The starting design is an antibody Fv whose heavy and light loops sit against a patch of helices and connecting loops on an XRE family transcriptional regulator from Bacteroidales.

Target sequence: MKSKIRLYVIDNIKKRRLDNEWSQRYLGDCLNVSQGFIQKIENPKSDKSYNIDHLNELAKIFKCSIKDFFPDIPL

Starting design: VH: QVQLQESGAGLVKPSETLSLTCGVAGGSMGGKIWSWIRQPPGKGLEWIGEITDIGRAKYNPSLKSRVTISVDTSKSQFSLKLSSVTAADTAVYYCARLGIQSPNGESFDYWGQGTLVTVSS VL: DIQMTQSPSILSASVGDRVTITCRASQSISNNLAWYQQKPGKAPTLVIYDATKLQSGVPSRFSGTESGTEFTLTISSLQPDDFATYYCQQLYDEFLTFGQGTKLEIK

Computed backbone of the complex, before any changes:
Amino acid sequence: MKSKIRLYVIDNIKKRRLDNEWSQRYLGDCLNVSQGFIQKIENPKSDKSYNIDHLNELAKIFKCSIKDFFPDIPL
Amino acid sequence: QVQLQESGAGLVKPSETLSLTCGVAGGSMGGKIWSWIRQPPGKGLEWIGEITDIGRAKYNPSLKSRVTISVDTSKSQFSLKLSSVTAADTAVYYCARLGIQSPNGESFDYWGQGTLVTVSS
Amino acid sequence: DIQMTQSPSILSASVGDRVTITCRASQSISNNLAWYQQKPGKAPTLVIYDATKLQSGVPSRFSGTESGTEFTLTISSLQPDDFATYYCQQLYDEFLTFGQGTKLEIK
């Protein structure tokens, strides 16, 4: 089961993917991972989450700050 | 309506490089995955590889050492190069778009007509 | 690599028959499976996406099911236009794979 902070970050990135009308596979290709890897991360029942290197690349892909994925306060 | 059209030489000598271009019309290449798929005469479909509009490629492991896929979004084109061809590479080559059918689901929704490439001695 | 095994390789049937084509994945792929129809000399066309969902413009006599790693394509009442080769395809893995195909021919 994912922590509140991991869910927050994952949900933020998922919203950005959906707003761009990108598939899980498209995002996976941008990160050089499989569609199944993204699918597991976005599944709340899985224990998979993005690592810091993934988040750094995601910020480049979405053209935003790495900080934009995180809440202002601890959860 | 997206339309895809394969072009390139239909005859390639053994050991040379097969080179094809797919032109994309009727839509933007952005945010989509562009693929090459081949079918030897009378046989099944084989995925060759794919590329995103930002140039990130993935290849079938059985072909990876010989295949390069490139994209030029300014020309609305992506291309296939397959080096060191043999008779086993004779096939109909299709370009296709991997499109989104639902928020998490995709499939090959647009295909070119296909072009036969024959590798002859 | 995820292997997709289709059965049967050839299916002979008559207009009006109910037919079922089966595709089995070598591991779990969730609902990440598509079915394509291909007529001779033509590119494949999409029939089913997400294992069970009908593509726009495809007749309602086509349907798909999912049970574990086993997927089916069913045509409830075969029409002359349905005689073709059908391919399943997984979209879960980094490398996409097709089943070997099922040729549906007139008896």

Numbering is sequential along each chain, and antibody residues are marked heavy or light. Target Arg25 is the hub: it forms a salt bridge with heavy Glu50, rests against heavy Leu98 and light Leu96, and hydrogen-bonds to the CDR-L3 backbone. Around it, CDR-H2 covers target Tyr26, Asp29 and Cys30, CDR-H3 reaches target Arg17, and the light chain meets target Gln35, Gly36 and Gln39. All structures and outcomes here are computed predictions about this interface, not measurements.

## Round 1: Two isoleucines

What do light Leu91→Ile and light Tyr92→Ile do?

Result: Predicted binding is essentially unchanged, so the starting design remains the reference, the best design so far. Light Ile91 settles against target Arg25 and Gln35, while light Ile92 keeps the packing and backbone hydrogen bond with target Gly36. An aromatic ring seems dispensable there.

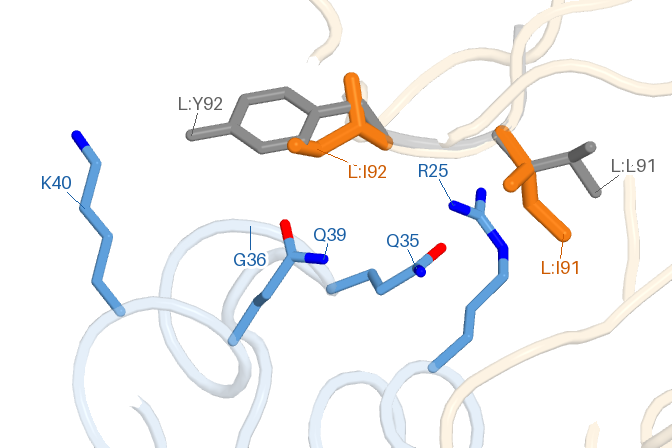
Light Leu91→Ile and Tyr92→Ile near target Arg25, Gln35 and Gly36, with old side chains gray, new ones orange and target residues blue. Throughout, dashed lines are the polar contacts of just the one model drawn; the text counts only contacts that most of the models share.

## Round 2: Positive charges in CDR-H2

How do heavy Glu50→Lys, heavy Thr52→Arg and light Ser30→Met fare?

Result: Predicted binding is greatly reduced. No reliable pose emerges, but replacing the acidic partner of target Arg25 with lysine, with another positive charge nearby, plausibly repels it.

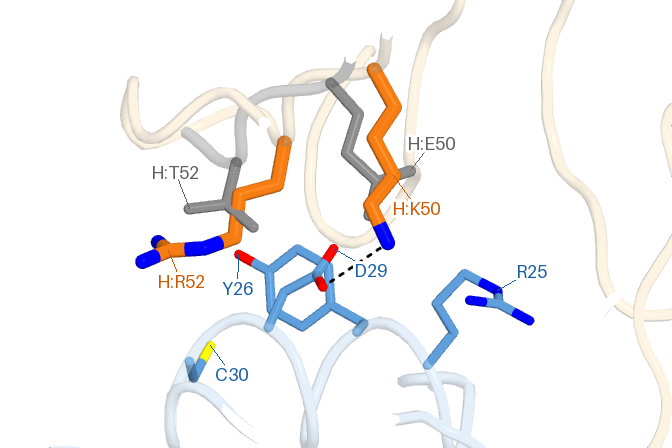
Heavy Glu50→Lys and Thr52→Arg near target Arg25, Tyr26 and Asp29.

## Round 3: Aspartates in CDR-H3

What about heavy Gln101→Asp, heavy Ser102→Asp and heavy Gly105→Asp?

Result: Predicted binding is improved, and this becomes the reference. None of these positions steadily touches the target before or after, though heavy Pro103 gains contact with target Leu18. The acids may adjust the loop or attract the positively charged target from a distance.

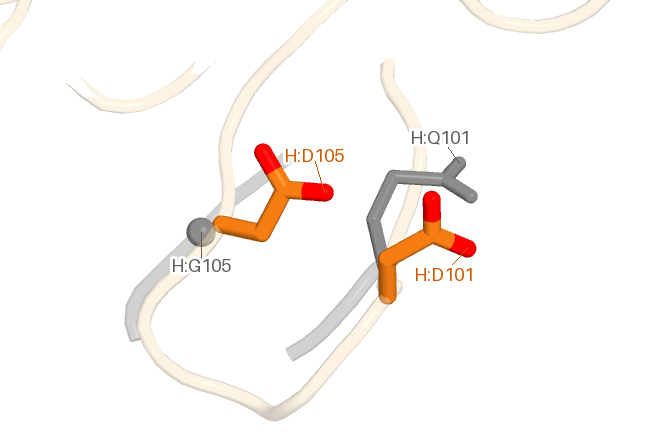
Heavy Gln101→Asp and Gly105→Asp, with no target residue close enough to draw.

## Round 4: Trading charges

Do heavy Lys58→Phe, heavy Pro103→Gln and heavy Asn104→Glu help?

Result: The trio comes out behind in the prediction. Heavy Glu104 gains a salt bridge to target Arg17, but sits near target Glu42, a like charge. Heavy Phe58 gives up lysine's salt bridge to target Asp29 and its hydrogen bond to the target Val33 backbone, losses that may outweigh the gain.

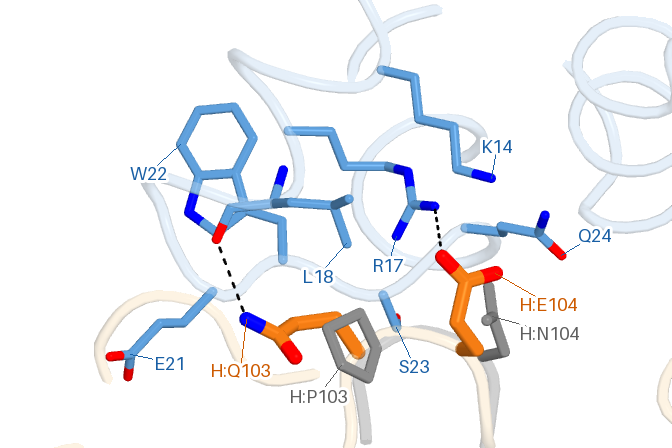
Heavy Pro103→Gln and Asn104→Glu near target Arg17, Leu18 and Glu21.

## Round 5: A valine and an acid

What follows from heavy Gly31→Val and light Leu96→Asp?

Result: The pair is predicted to be harmful. Heavy Val31 meets target Trp22, and light Asp96 trades packing against target Arg25 for a salt bridge. However, the backbones of light Asp93 and Glu94 let go of that arginine, suggesting that the new charge disturbs its seating.

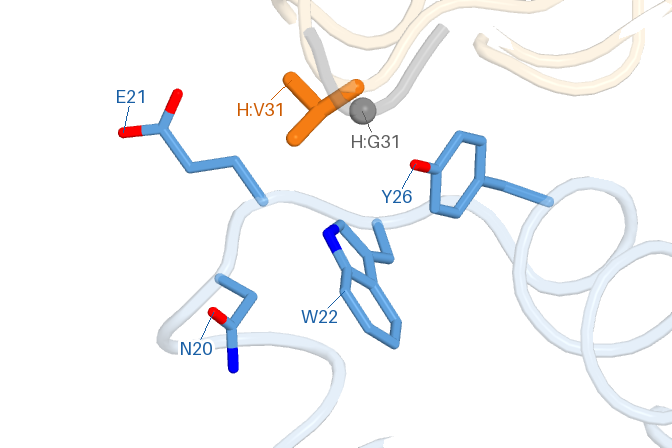
Heavy Gly31→Val near target Trp22 and Tyr26.

## Round 6: Two rings

How do heavy Asp53→His and light Leu91→Tyr compare with the reference?

Result: Predicted binding is reduced. Heavy His53 still hydrogen-bonds to target Tyr26 but no longer lies against it, and light Tyr91 only grazes the target, as leucine did. The lost packing may be the cost.

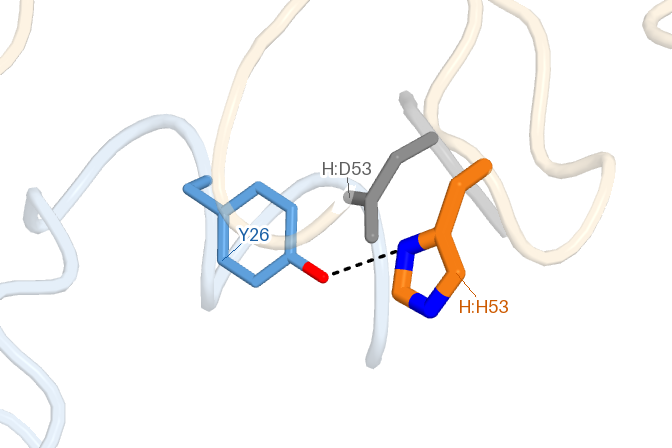
Heavy Asp53→His beside target Tyr26.

## Round 7: Both CDR3 loops

What happens with heavy Pro103→Glu and light Tyr92→Phe?

Result: This design falls behind in the prediction. Light Phe92 preserves the contacts with target Gly36, whereas heavy Glu103 loses the backbone hydrogen bond to target Arg17. Proline's rigidity may have helped position that backbone.

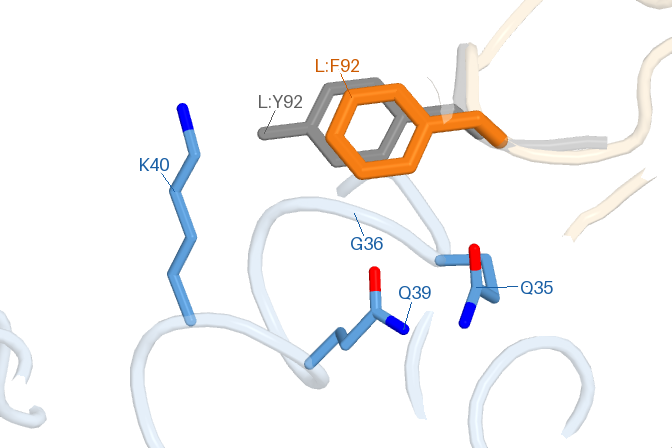
Light Tyr92→Phe near target Gln35, Gly36 and Gln39.

## Round 8: Polar light-chain swaps

Do light Asn32→Ser and light Glu94→Gln help?

Result: The pair comes out ahead in the prediction and is carried forward. Light Gln94 adds a hydrogen bond to the target Asn32 backbone and nestles against target Val33 and Ser34; unlike glutamate, its amide can donate to a carbonyl. Light Ser32 keeps the bond to target Gln35, while light Ser30 takes over the one to target Gln39.

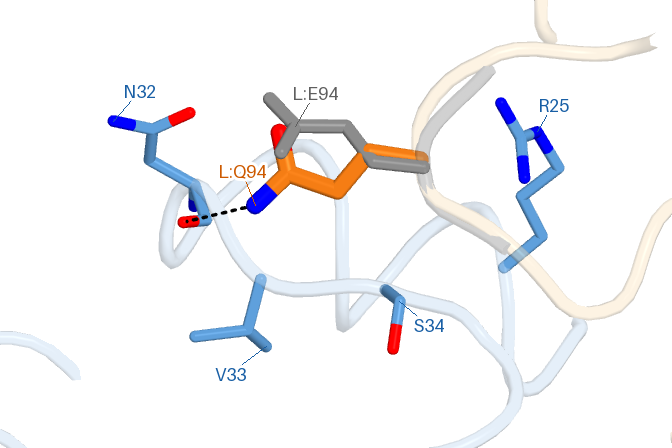
Light Glu94→Gln near target Arg25, Asn32, Val33 and Ser34.

## Round 9: Two tryptophans and an acid

What do heavy Thr52→Trp, heavy Asn104→Asp and light Leu96→Trp bring?

Result: Predicted binding drops sharply. The complex cannot be modelled with confidence, so the cause is uncertain. Two large rings may crowd target Arg25, Tyr26 and Asp29, where smaller side chains fitted.

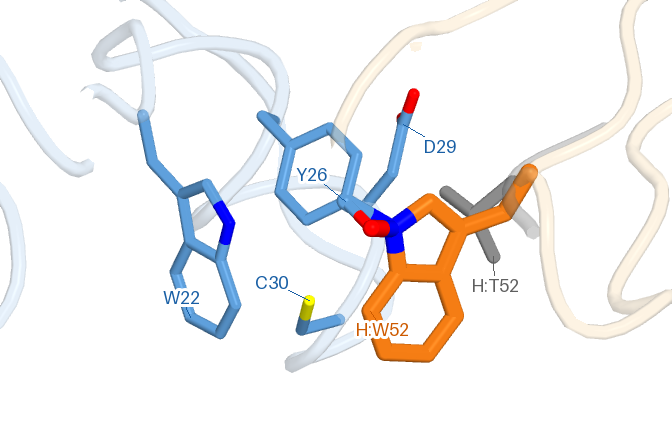
Heavy Thr52→Trp near target Tyr26, Asp29 and Cys30.

## Round 10: Polar groups in CDR-L3

How do light Tyr92→Asn and light Gln94→Arg fare?

Result: Together they are predicted to be harmful. Light Asn92 leaves target Gly36, and light Arg94 loses glutamine's contacts with target Asn32, Val33 and Ser34. Both backbones bond to target Arg25, which apparently cannot compensate.

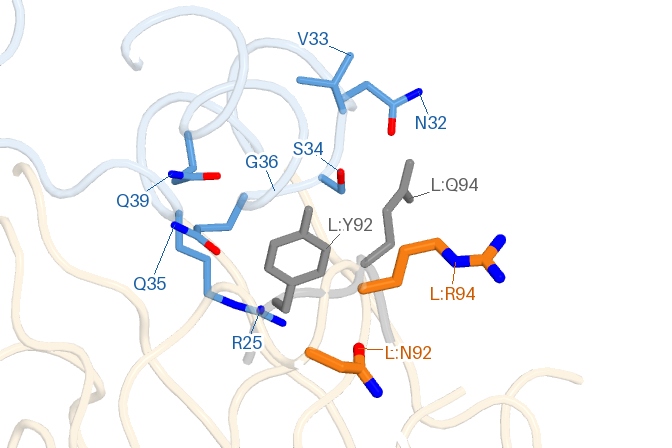
Light Tyr92→Asn and Gln94→Arg near target Arg25, Ser34 and Gly36.

## Round 11: Alanine and lysine

What about light Ser32→Ala with light Leu96→Lys?

Result: The design lands far behind in the prediction. Light Ala32 lacks the hydroxyl that bonded to target Gln35. Light Lys96 puts a positive charge beside target Arg25, which loses its salt bridge to heavy Glu50 and pairs with heavy Glu106 instead. Repulsion probably disrupts the pocket.

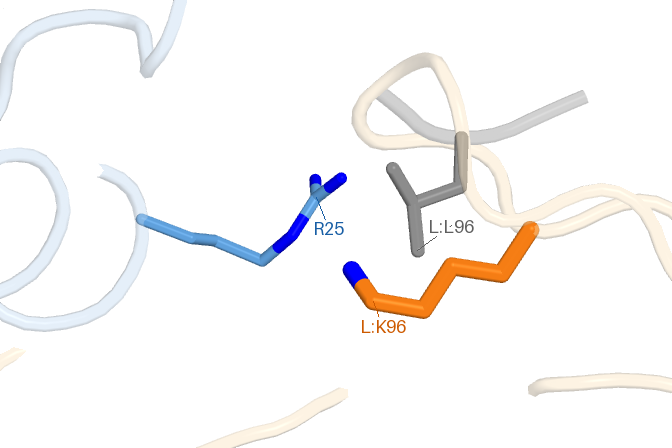
Light Leu96→Lys beside target Arg25.

## Round 12: Two reversions

What happens when heavy Asp105→Gly and light Gln94→Glu restore two starting residues?

Result: The pair is predicted to be harmless, and the reference stays. Heavy Gly105 just brushes target Ser23, while light Glu94 loses glutamine's extra contacts but keeps its backbone bond to target Arg25. Neither replaced residue looks essential, although the two effects could cancel.

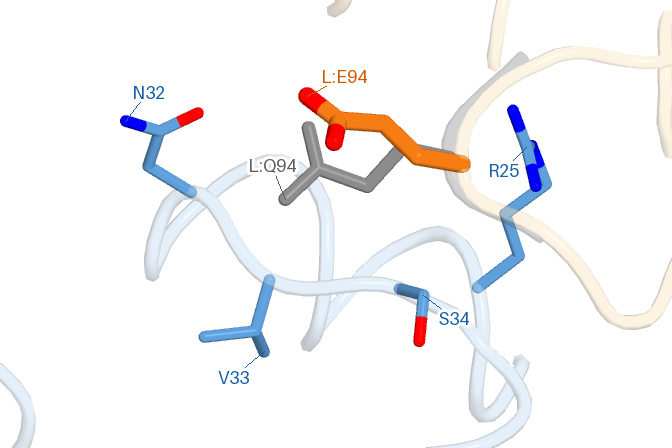
Light Gln94→Glu near target Arg25, Asn32, Val33 and Ser34.

## Round 13: Moving bulk in CDR-H2

Do heavy Thr52→Trp and heavy Ile54→Gly help?

Result: Predicted binding is reduced. Heavy Trp52 extends its packing to target Cys30, but heavy Arg56 shifts off that residue and heavy Gly54 loses isoleucine's faint contacts. The ring may simply displace a useful neighbor, and glycine may loosen the loop.

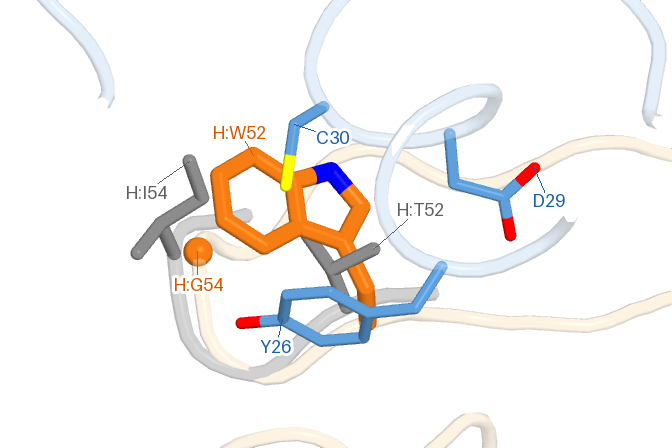
Heavy Thr52→Trp and Ile54→Gly near target Tyr26, Asp29 and Cys30.

## Round 14: Two hydroxyls

What do heavy Glu50→Tyr and light Leu91→Ser do?

Result: They are predicted to be very harmful. Light Ser91 keeps its backbone bond to target Arg25. Heavy Tyr50 hydrogen-bonds to target Arg25 and Asp29 but cannot form glutamate's salt bridge, and heavy Lys58 loses its bond to target Val33. A new bridge from heavy Glu106 to the arginine seems a poor substitute.

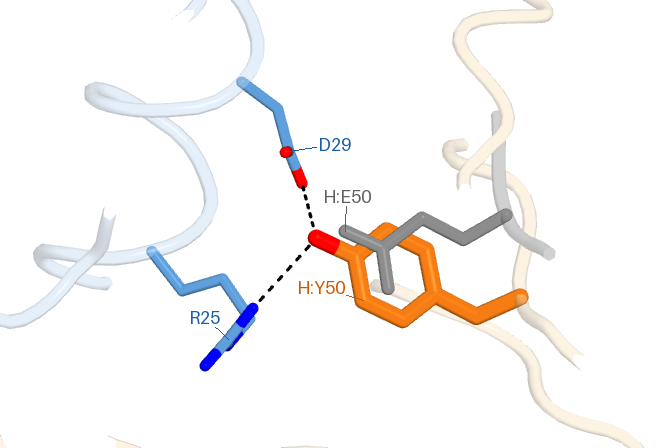
Heavy Glu50→Tyr near target Arg25 and Asp29.

## Round 15: Asparagine and alanine

How do light Ser32→Asn and light Tyr92→Ala fare?

Result: They trail the reference in the prediction. Light Asn32 regains the bond to target Gln39 as light Ser30 loses it. Light Ala92 retains the backbone bond to target Gly36 but no longer covers that residue, suggesting that side-chain bulk matters here.

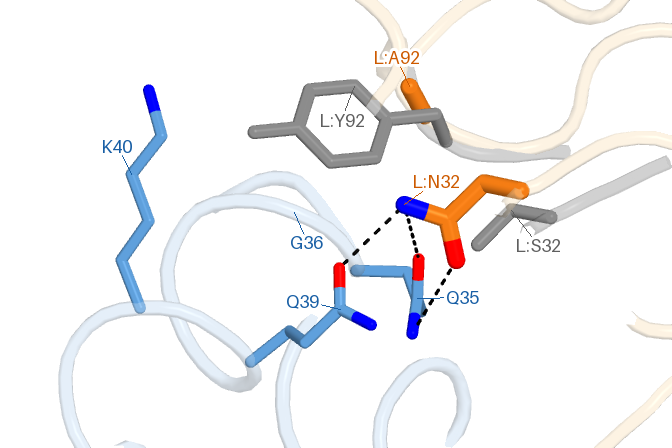
Light Ser32→Asn and Tyr92→Ala near target Gln35, Gly36 and Gln39.

## Round 16: Light-chain valine and proline

What follows from light Leu91→Val and light Tyr92→Pro?

Result: Predicted binding is reduced. Light Val91 loses the backbone bond to target Arg25, and light Pro92 loses hold of target Gly36. Proline restricts backbone shape and may bend this loop out of register.

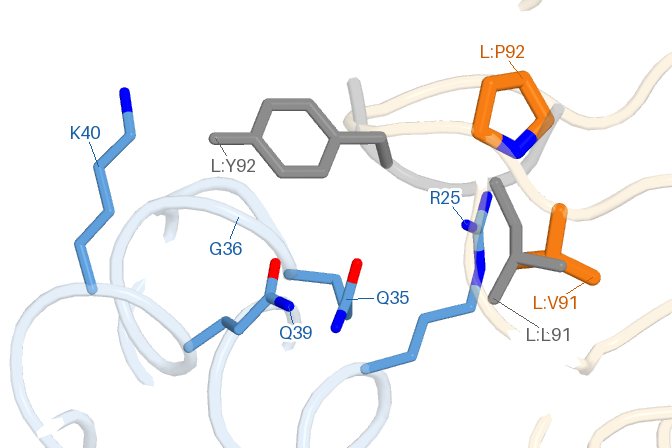
Light Leu91→Val and Tyr92→Pro near target Arg25, Gln35 and Gly36.

## Round 17: Heavy-chain valine and proline

What follows from heavy Ile33→Val and heavy Ile100→Pro?

Result: The pair is predicted to be helpful and joins the reference. Heavy Val33 stays against target Tyr26 but leaves target Arg25, while heavy position 100 has no steady contact either way. Heavy Glu106 moves from target Ser23 to the target Gln24 backbone and Gln35, so the benefit may come from reshaping CDR-H3.

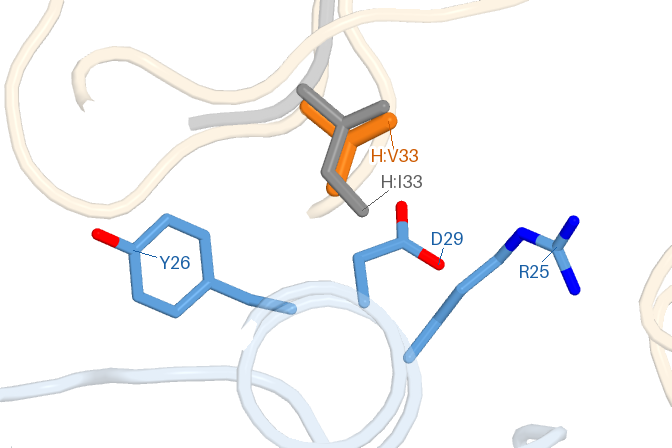
Heavy Ile33→Val near target Arg25, Tyr26 and Asp29.

## What this target wants

The best design combines the swaps of rounds 3, 8 and 17, and comes out far ahead of the start in the prediction, with a confidently modelled interface.

Final design: VH: QVQLQESGAGLVKPSETLSLTCGVAGGSMGGKVWSWIRQPPGKGLEWIGEITDIGRAKYNPSLKSRVTISVDTSKSQFSLKLSSVTAADTAVYYCARLGPDDPNDESFDYWGQGTLVTVSS VL: DIQMTQSPSILSASVGDRVTITCRASQSISNSLAWYQQKPGKAPTLVIYDATKLQSGVPSRFSGTESGTEFTLTISSLQPDDFATYYCQQLYDQFLTFGQGTKLEIK

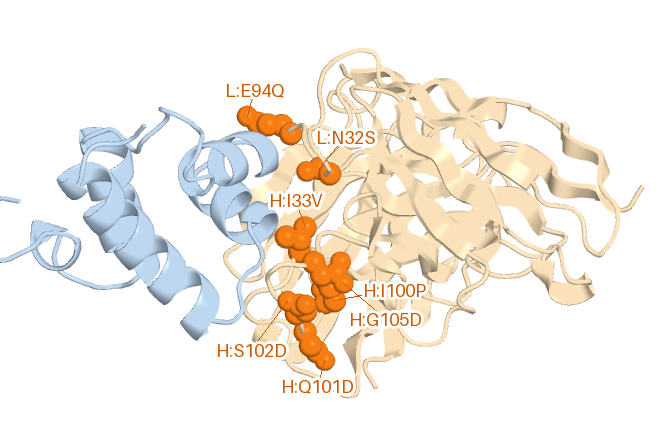
The final complex, with the target pale blue, the antibody pale orange and changed side chains as orange spheres.

Above all, the predictions favor an intact pocket for target Arg25: an acid at heavy 50, leucines at heavy 98 and light 96, and hydrogen bonds from the CDR-L3 backbone. Beside it, they favor compact heavy Thr52 and Asp53 against target Tyr26, heavy Lys58 paired with target Asp29, and heavy Pro103 presenting its backbone to target Arg17.

On the light chain, they favor a small polar residue at 32 for target Gln35 and enough bulk at 92, such as tyrosine or isoleucine, to cover target Gly36. Glutamine fits light 94, though glutamate appears tolerable. Acids in CDR-H3, and heavy Pro100 together with Val33, seem to help indirectly.

Because swaps came in groups, these individual preferences are inferences. The predictions argue against positive charge beside target Arg25, any charge at light 96, large rings at heavy 50 or 52, and proline at light 92.